Q: An arginine juts from a helix of the target, an ATPase, toward a designed nanobody. How do the two proteins meet?

Target sequence: MATTTKNRFYDYVQENLNKYVEVHSYFSSCPLYGEIIEADSLSITLCSRYIDESNPTLNETYTLYLPLSSIISIRTL

Starting nanobody: QWQLVESGGGLVQAGGSLRLSCTASGFTVSDNIMAWYRQTAGNEREWVAFITSDGRTDYAKSVKGRFTISRDNAKNTVYLQMNSLKPEDTAVYYCATSEDDVLFDDEDLYWGQGTPVTVSS

Co-folded model of the target and the binder:
């Protein structure tokens, strides 16, 4: 099993820690959104929040773990 | 060092076709994600299509079924075949890549100079 570290990706995620991003991943047919709260050479962790302005009791926080190899695109919002 | 040169843009009537080319130098197109973006005046660049190093492709919803991205590794060139063109497709088309098989923010991508496409009704 080979571990691959992309040349620019690690630097990008370190530079943009705690920023909200849009990610397209092979694991999801929909874009993924969240704040980069943690990253290493193999993955990132996004913290996503669902906010229901009409009913705040429905607010939720999700943690998403994304392997580097699953990521197609990532950009800050 | 890394350069991308787009060509093939022009004026075409609605319903027509154009094929855009993006020739790379300084790297091999089959080693990197390659993408097409487009930009209209006053707006940010919009992603259109990509092809990954292992050949996976995808398209923006507005062009899916009409546009096809492909590559010719012998010529180190990526193509965008645009069929059934609409006036809404009028834009400057840019080829883009990154050092990884991942598309980043615009400032982290390598860009060509762009090739203008005008679709008249």
């Amino acid at each position: 099993m080979a571990t691959t570290t992309k040349n620019r990706f690690y630097d990008y995620v370190q530079e943009n820690l705690n920023k909200y991003v849009e990610v397209h991943s092979y694991f999801s047919s929909c874009p993924l959104y969240g704040e980069i709260i943690e990253a290493d050479s193999l993955s990132i962790t996004l913290c996503s929040r669902y906010i229901d302005e009409s009913n705040p009791t429905l607010n939720e926080t999700y943690t998403l773990y994304l392997p580097l190899s699953s990521i197609i695109s990532i950009r800050t919002l | 060092q890394w350069q991308l040169v787009e060509s093939g843009g022009g004026l075409v009537q609605a319903g027509g076709s154009l094929r855009l080319s993006c020739t790379a130098s300084g790297f091999t197109v089959s080693d990197n994600i390659m993408a097409w973006y487009r930009q209209t005046a006053g707006n940010e660049r919009e992603w259109v299509a990509f092809i990954t190093s292992d050949g996976r492709t995808d398209y923006a919803k507005s062009v899916k079924g009409r546009f096809t991205i492909s590559r010719d590794n012998a010529k180190n060139t990526v193509y965008l075949q645009m069929n059934s063109l609409k006036p809404e497709d009028t834009a400057v088309y840019y080829c883009a890549t990154s050092e990884d098989d991942v598309l980043f923010d615009d400032e982290d991508l390598y860009w060509g100079q762009g090739t203008p496409v005008t679709v008249s009704s």

A: Every structure and every change in binding here is a prediction, not a measurement. Numbering runs sequentially along each chain, without an antibody scheme.

The binder's CDR3 loop makes most of the contacts. Its Leu103 forms backbone-to-backbone hydrogen bonds with target strand residues Ile72 and Ile74. Binder Phe104 nestles among target Arg8, Phe9, Tyr12 and Ile74, and binder Asp108 forms a salt bridge with Arg8, that jutting arginine. Each design adds substitutions to the incumbent, the best binder so far.

Q: With D100W, does the binder become less sticky toward the target?

A: Yes, it is predicted to be less sticky. Binder Asp100 lies against target Arg8 and hydrogen-bonds to the backbone of Arg8 and Phe9. Tryptophan cannot accept those bonds, which may explain why the variant has no reliable placement.

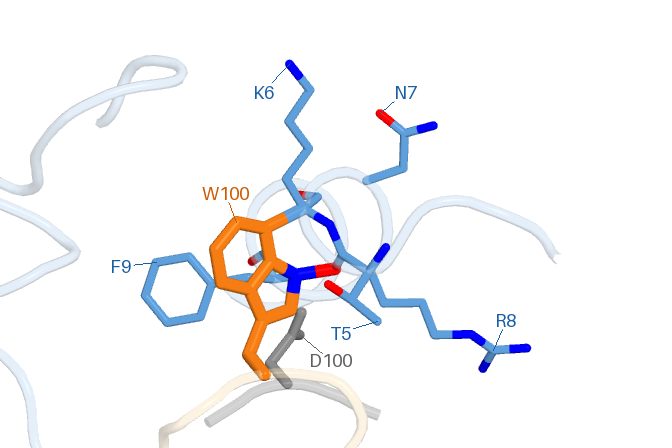
D100W near target Arg8 and Phe9, with the old side chain gray, the new one orange and target residues blue. These views use one predicted model apiece and draw its polar contacts as dashes; a bond that most other predictions lack is treated as absent in the text.

Q: Does L103K lose or gain affinity relative to the incumbent?

A: It loses a great deal of predicted affinity. Besides its backbone pairing, binder Leu103 rests against target Ser73, while the lysine variant finds no convincing fit. Lysine has the same backbone groups, so its charged, flexible side chain is the likely trouble.

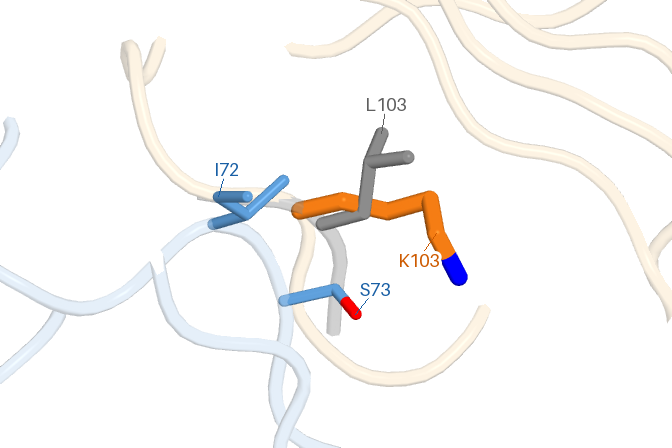
L103K beside target Ile72 and Ser73.

Q: Is L103D+D105E expected to enhance or reduce affinity?

A: It is expected to reduce it sharply. Binder Asp105 hydrogen-bonds to target Tyr12 and Thr76, including the threonine's backbone, and leans on Tyr12 and Arg75. Glutamate lengthens that side chain while aspartate puts charge at the strand pairing. The complex becomes uncertain, and either substitution could be responsible.

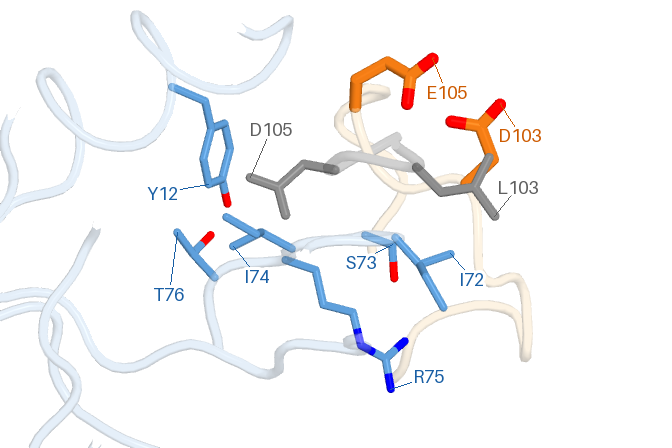
L103D+D105E with target Tyr12 and the strand from Ile72 to Thr76.

Q: Is L103G deleterious to binding?

A: Yes, severely so in the prediction, with no dependable binding position. Glycine removes the side chain that meets target Ser73 and probably loosens a backbone that has to line up with the target strand.

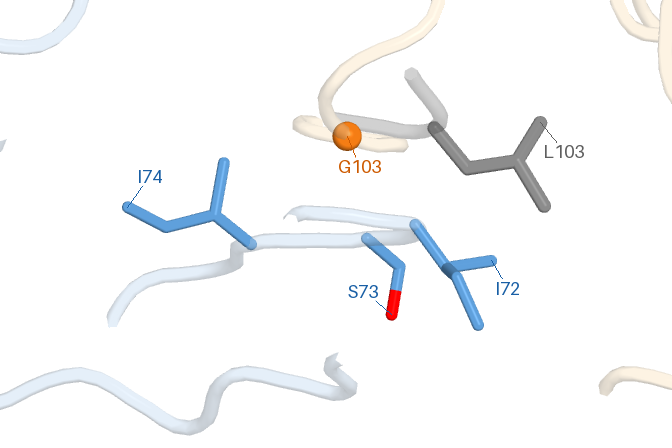
L103G overlaid on the incumbent's pose, by target Ile72, Ser73 and Ile74.

Q: Would D101W bind better or worse than the incumbent?

A: Far worse, as modelled, so the starting design stays. Binder Asp101 only grazes target Ile71 and Ile72, yet the tryptophan variant cannot be placed with confidence. Those faint contacts do not explain so large a drop.

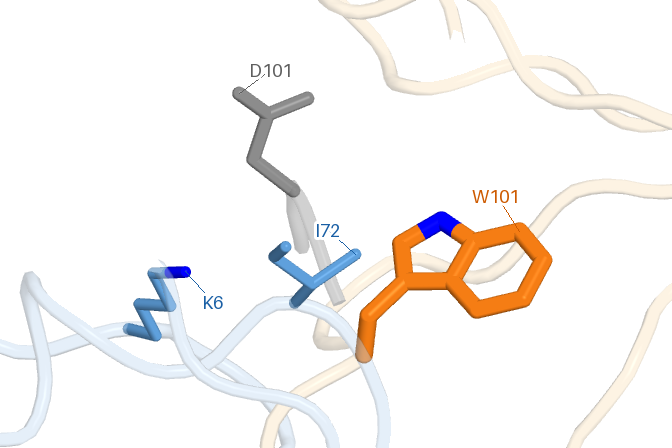
D101W overlaid on the incumbent's pose, near target Lys6 and Ile72.

Q: Does F50S make the binder less sticky?

A: No, it is predicted to be stickier, and F50S enters the incumbent. Phe50, in the binder's CDR2, presses on target Ile72, which serine hardly reaches. Meanwhile binder Asp58 settles against Ile72, and binder Glu44 gains a salt bridge with target Arg75. Removing the bulky ring may let neighboring surfaces approach.

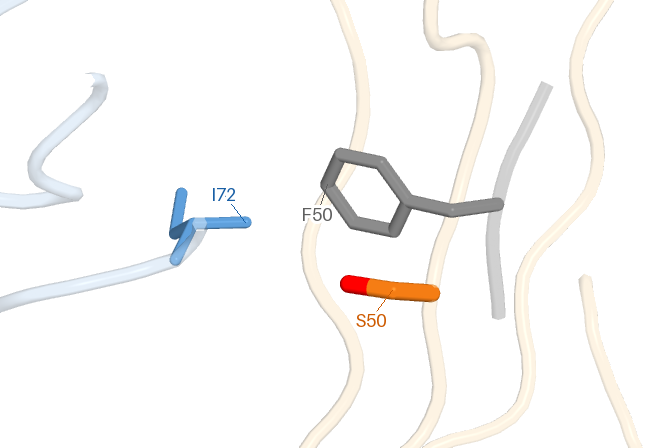
F50S beside target Ile72.

Q: Does D105L gain or lose affinity against this incumbent?

A: It loses heavily in computed affinity and has no trustworthy pose. Leucine is branched like aspartate, but its side chain cannot hydrogen-bond to target Tyr12 or Thr76, suggesting that shape alone is insufficient here.

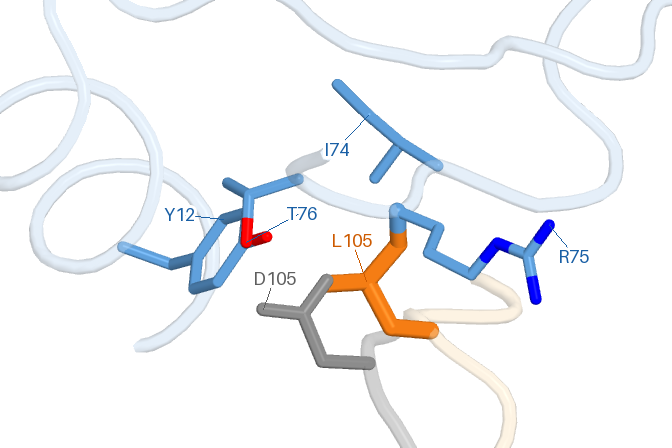
D105L among target Tyr12, Arg75 and Thr76.

Q: Should E99W be affinity-enhancing or affinity-reducing?

A: It is expected to be reducing. Glu99 in the binder's CDR3 touches target Arg8, whereas tryptophan lies against target Lys6. Binder Arg45 gains a backbone hydrogen bond to target Arg75, but binder Asp100 loses its bond to Arg8, and binder Val102 and Phe104 lose contact with target Ser73 and Ile74, respectively. The large ring seems to disturb the loop.

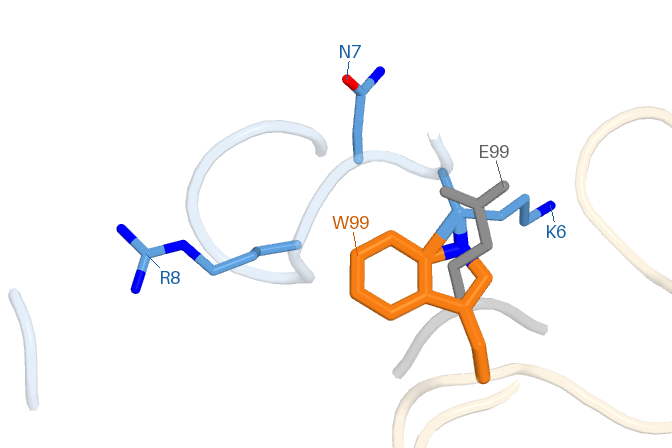
E99W near target Lys6, Asn7 and Arg8.

Q: Is D58M+D100I deleterious?

A: Yes, it is predicted to harm binding. In the binder's CDR2, Met58 keeps contact with target Ile72 and adds Tyr26, while binder Ile100 trades hydrogen bonds to the helix backbone for packing against target Phe9. The binder also loses its Glu44 salt bridge and its Val102 contact with Phe9. The added nonpolar contact apparently fails to compensate.

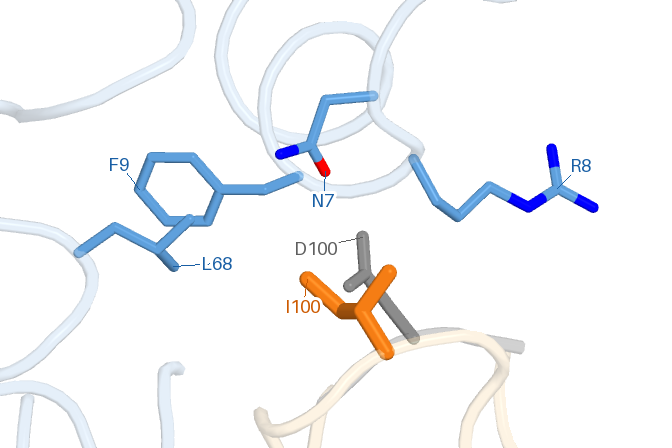
D100I with target Arg8, Phe9 and Leu68.

Q: Would D100S+L103F bind better or worse?

A: Worse, by prediction. Binder Phe103 preserves the strand pairing and the contact with target Ser73, but binder Ser100 gives up the helix hydrogen bonds and touches target Thr5. The pose shifts: binder Asp101, Asp105 and Asp106 gain contacts with target Thr5, Ile74 and Tyr12, respectively, while the binder's Glu44 salt bridge and Val102 packing disappear. Neither substitution can be blamed alone.

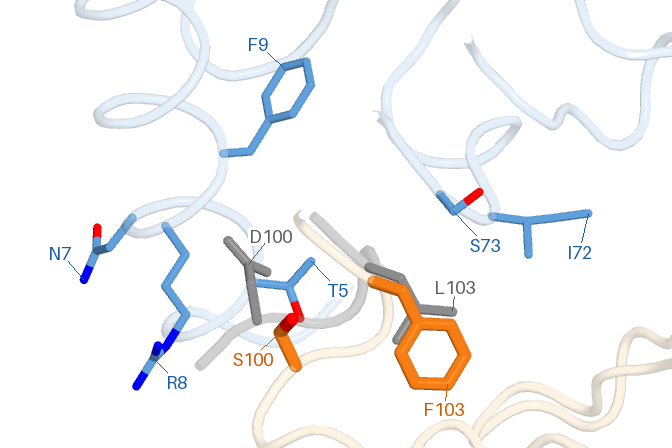
D100S+L103F with target Thr5, Arg8, Phe9, Ile72 and Ser73.

Q: With D105W, is the binder less sticky?

A: Yes, far less in the model, and its placement is unresolved. A bulky indole probably cannot reproduce the compact carboxylate's hydrogen bonds to target Tyr12 and Thr76.

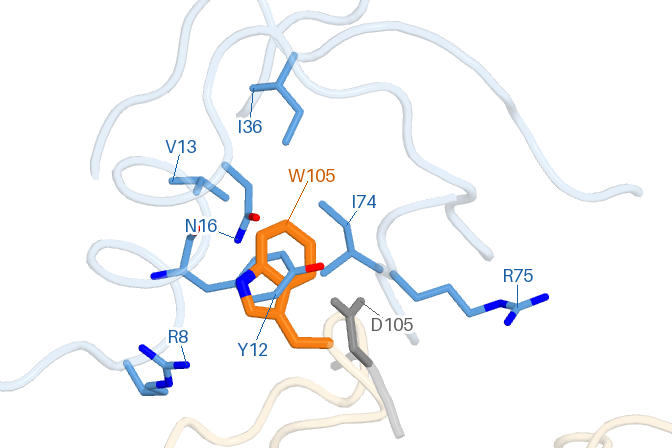
D105W overlaid on the incumbent's pose, near target Tyr12, Ile74 and Arg75.

Q: Does R56I+V102S lose or gain affinity?

A: It loses much of its predicted affinity, with no clear docking arrangement. Arg56 in the binder's CDR2 rests on target Tyr26, and binder Val102 on target Phe9 and Ser73. Shortening the first or making the second polar could spoil that packing, but their effects are not separated.

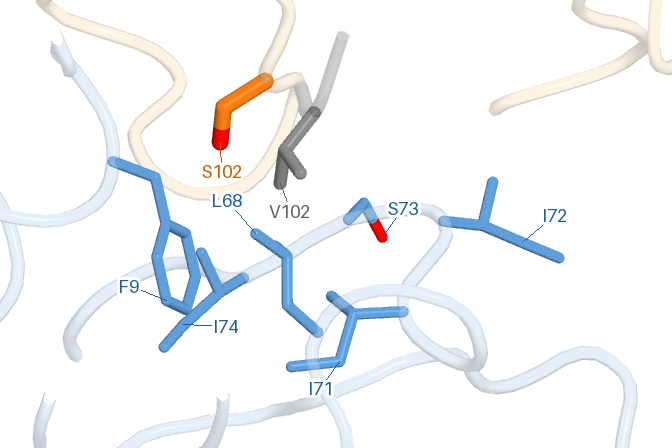
V102S overlaid on the incumbent's pose, near target Phe9, Ile71 and Ser73.

Q: Is L103N likely to enhance or reduce affinity?

A: It is expected to reduce it greatly, leaving no credible pose. Asparagine is close to leucine in size but polar, which suggests that nonpolar character matters beside target Ser73.

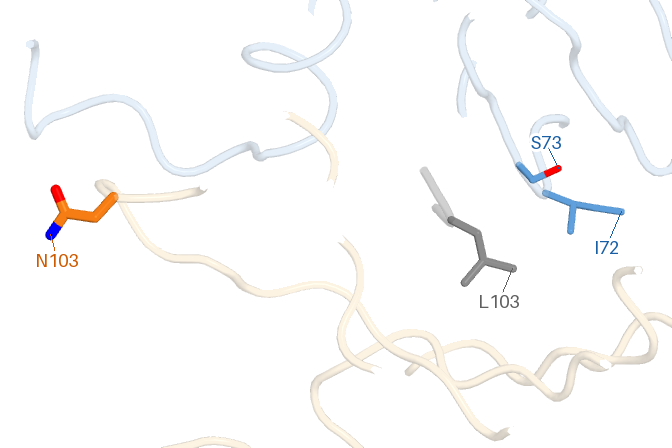
L103N overlaid on the incumbent's pose, beside target Ile72 and Ser73.

Q: Is D100I+D105S deleterious to binding?

A: Yes, strongly so as computed, and the interface is uncertain. Isoleucine cannot accept hydrogen bonds from the target helix, and serine may be too short to span target Tyr12 and Thr76. Either loss could contribute.

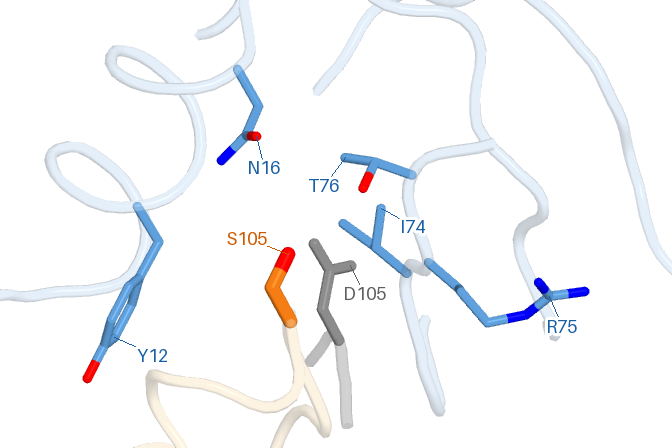
D105S near target Tyr12, Arg75 and Thr76.

Q: Would D100T bind better or worse than the incumbent?

A: Much worse, according to the prediction, with no settled pose. Threonine's neutral hydroxyl may be a poor substitute for a carboxylate facing the backbone of target Arg8 and Phe9.

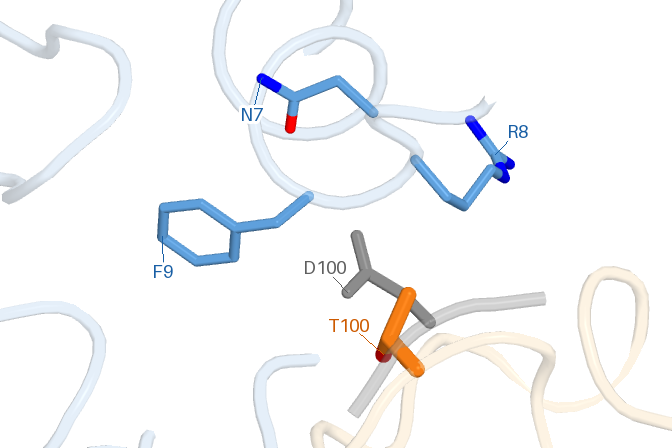
D100T beside target Asn7, Arg8 and Phe9.

Q: Does L103Y leave the binder less sticky?

A: Yes, it is predicted to be far less sticky, and the pairing with target Ile72 and Ile74 is no longer assured. Phenylalanine keeps that pairing, so tyrosine's hydroxyl may be unwelcome, although the phenylalanine design also carries D100S.

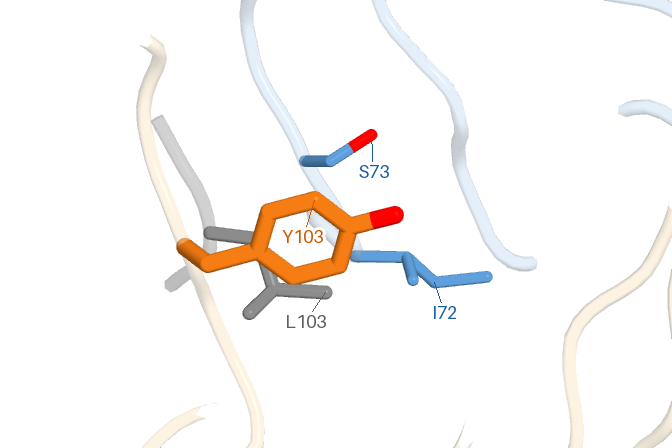
L103Y beside target Ile72 and Ser73.

Q: Does E99D+F104Y lose or gain affinity?

A: It gains predicted affinity, and both substitutions join F50S in the incumbent. Binder Tyr104 keeps the ring's contacts with target Arg8, Phe9, Tyr12 and Ile74 and adds a hydrogen bond to the Phe9 backbone. The shorter binder Asp99 loses steady contact with Arg8, binder Asp100 loses its helix hydrogen bonds, and binder Val102 leaves Phe9. The new hydroxyl plausibly helps, but no design isolates it.

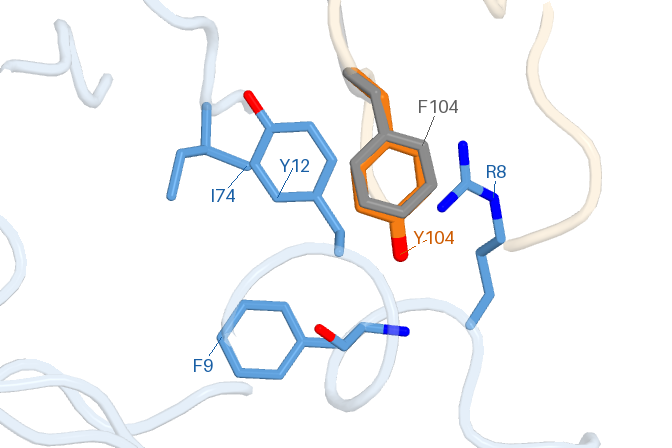
F104Y among target Arg8, Phe9, Tyr12 and Ile74.

Q: Is T52N expected to enhance or reduce affinity?

A: It is expected to enhance it, and it is kept. Thr52 in the binder's CDR2 has no lasting target contact, whereas asparagine hydrogen-bonds to target loop residue Tyr26. Its amide probably reaches where the shorter threonine cannot.

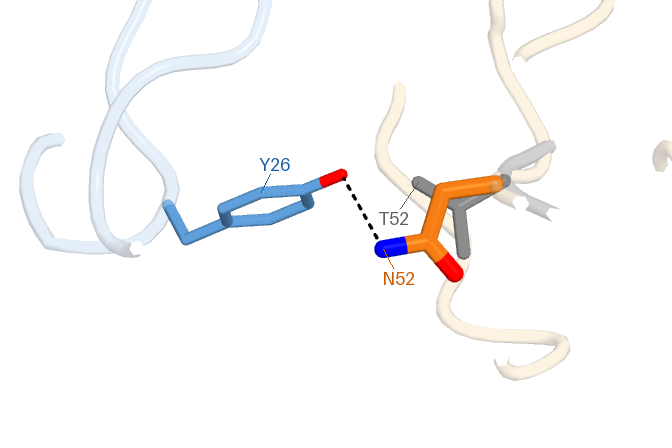
T52N beside target Tyr26.

Q: Which design is best overall?

A: The one carrying F50S+T52N+E99D+F104Y, predicted to bind far better than the start, with a confidently modelled interface. In this complex binder Asp99 does form a salt bridge with target Arg8, and binder framework residue Trp47 lies against target His24 and Ile72.

Final sequence: QWQLVESGGGLVQAGGSLRLSCTASGFTVSDNIMAWYRQTAGNEREWVASINSDGRTDYAKSVKGRFTISRDNAKNTVYLQMNSLKPEDTAVYYCATSDDDVLYDDEDLYWGQGTPVTVSS

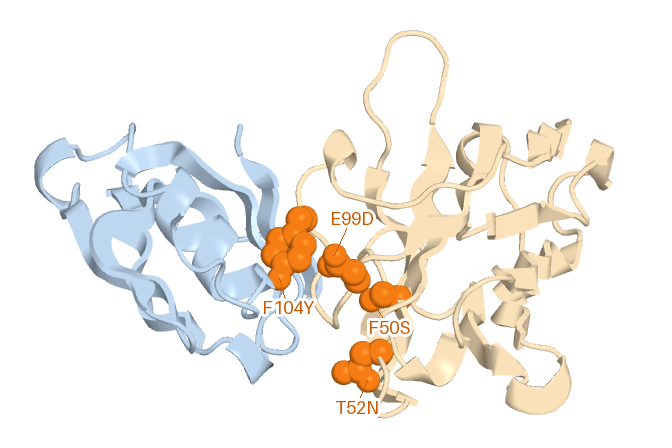
The whole final complex, target pale blue and binder pale orange, with side chains that differ from the start as orange spheres.

Q: What does this target want from a binder?

A: The predictions favor a CDR3 that pairs with the target strand while reaching the neighboring helix. Three binder positions carry that interface: nonpolar leucine at 103, an aromatic ring at 104, with tyrosine offering an extra hydrogen bond, and aspartate at 105 to span target Tyr12 and Thr76. Binder aspartates at 99, 100 and 108 flank target Arg8. In CDR2, the predictions favor small serine at 50 and an amide at 52 that reaches target Tyr26.

They disfavor charged, polar or absent side chains at binder position 103, nonpolar or bulky replacements at 105, tryptophan at 99 or 101, and giving up the aspartate at 100.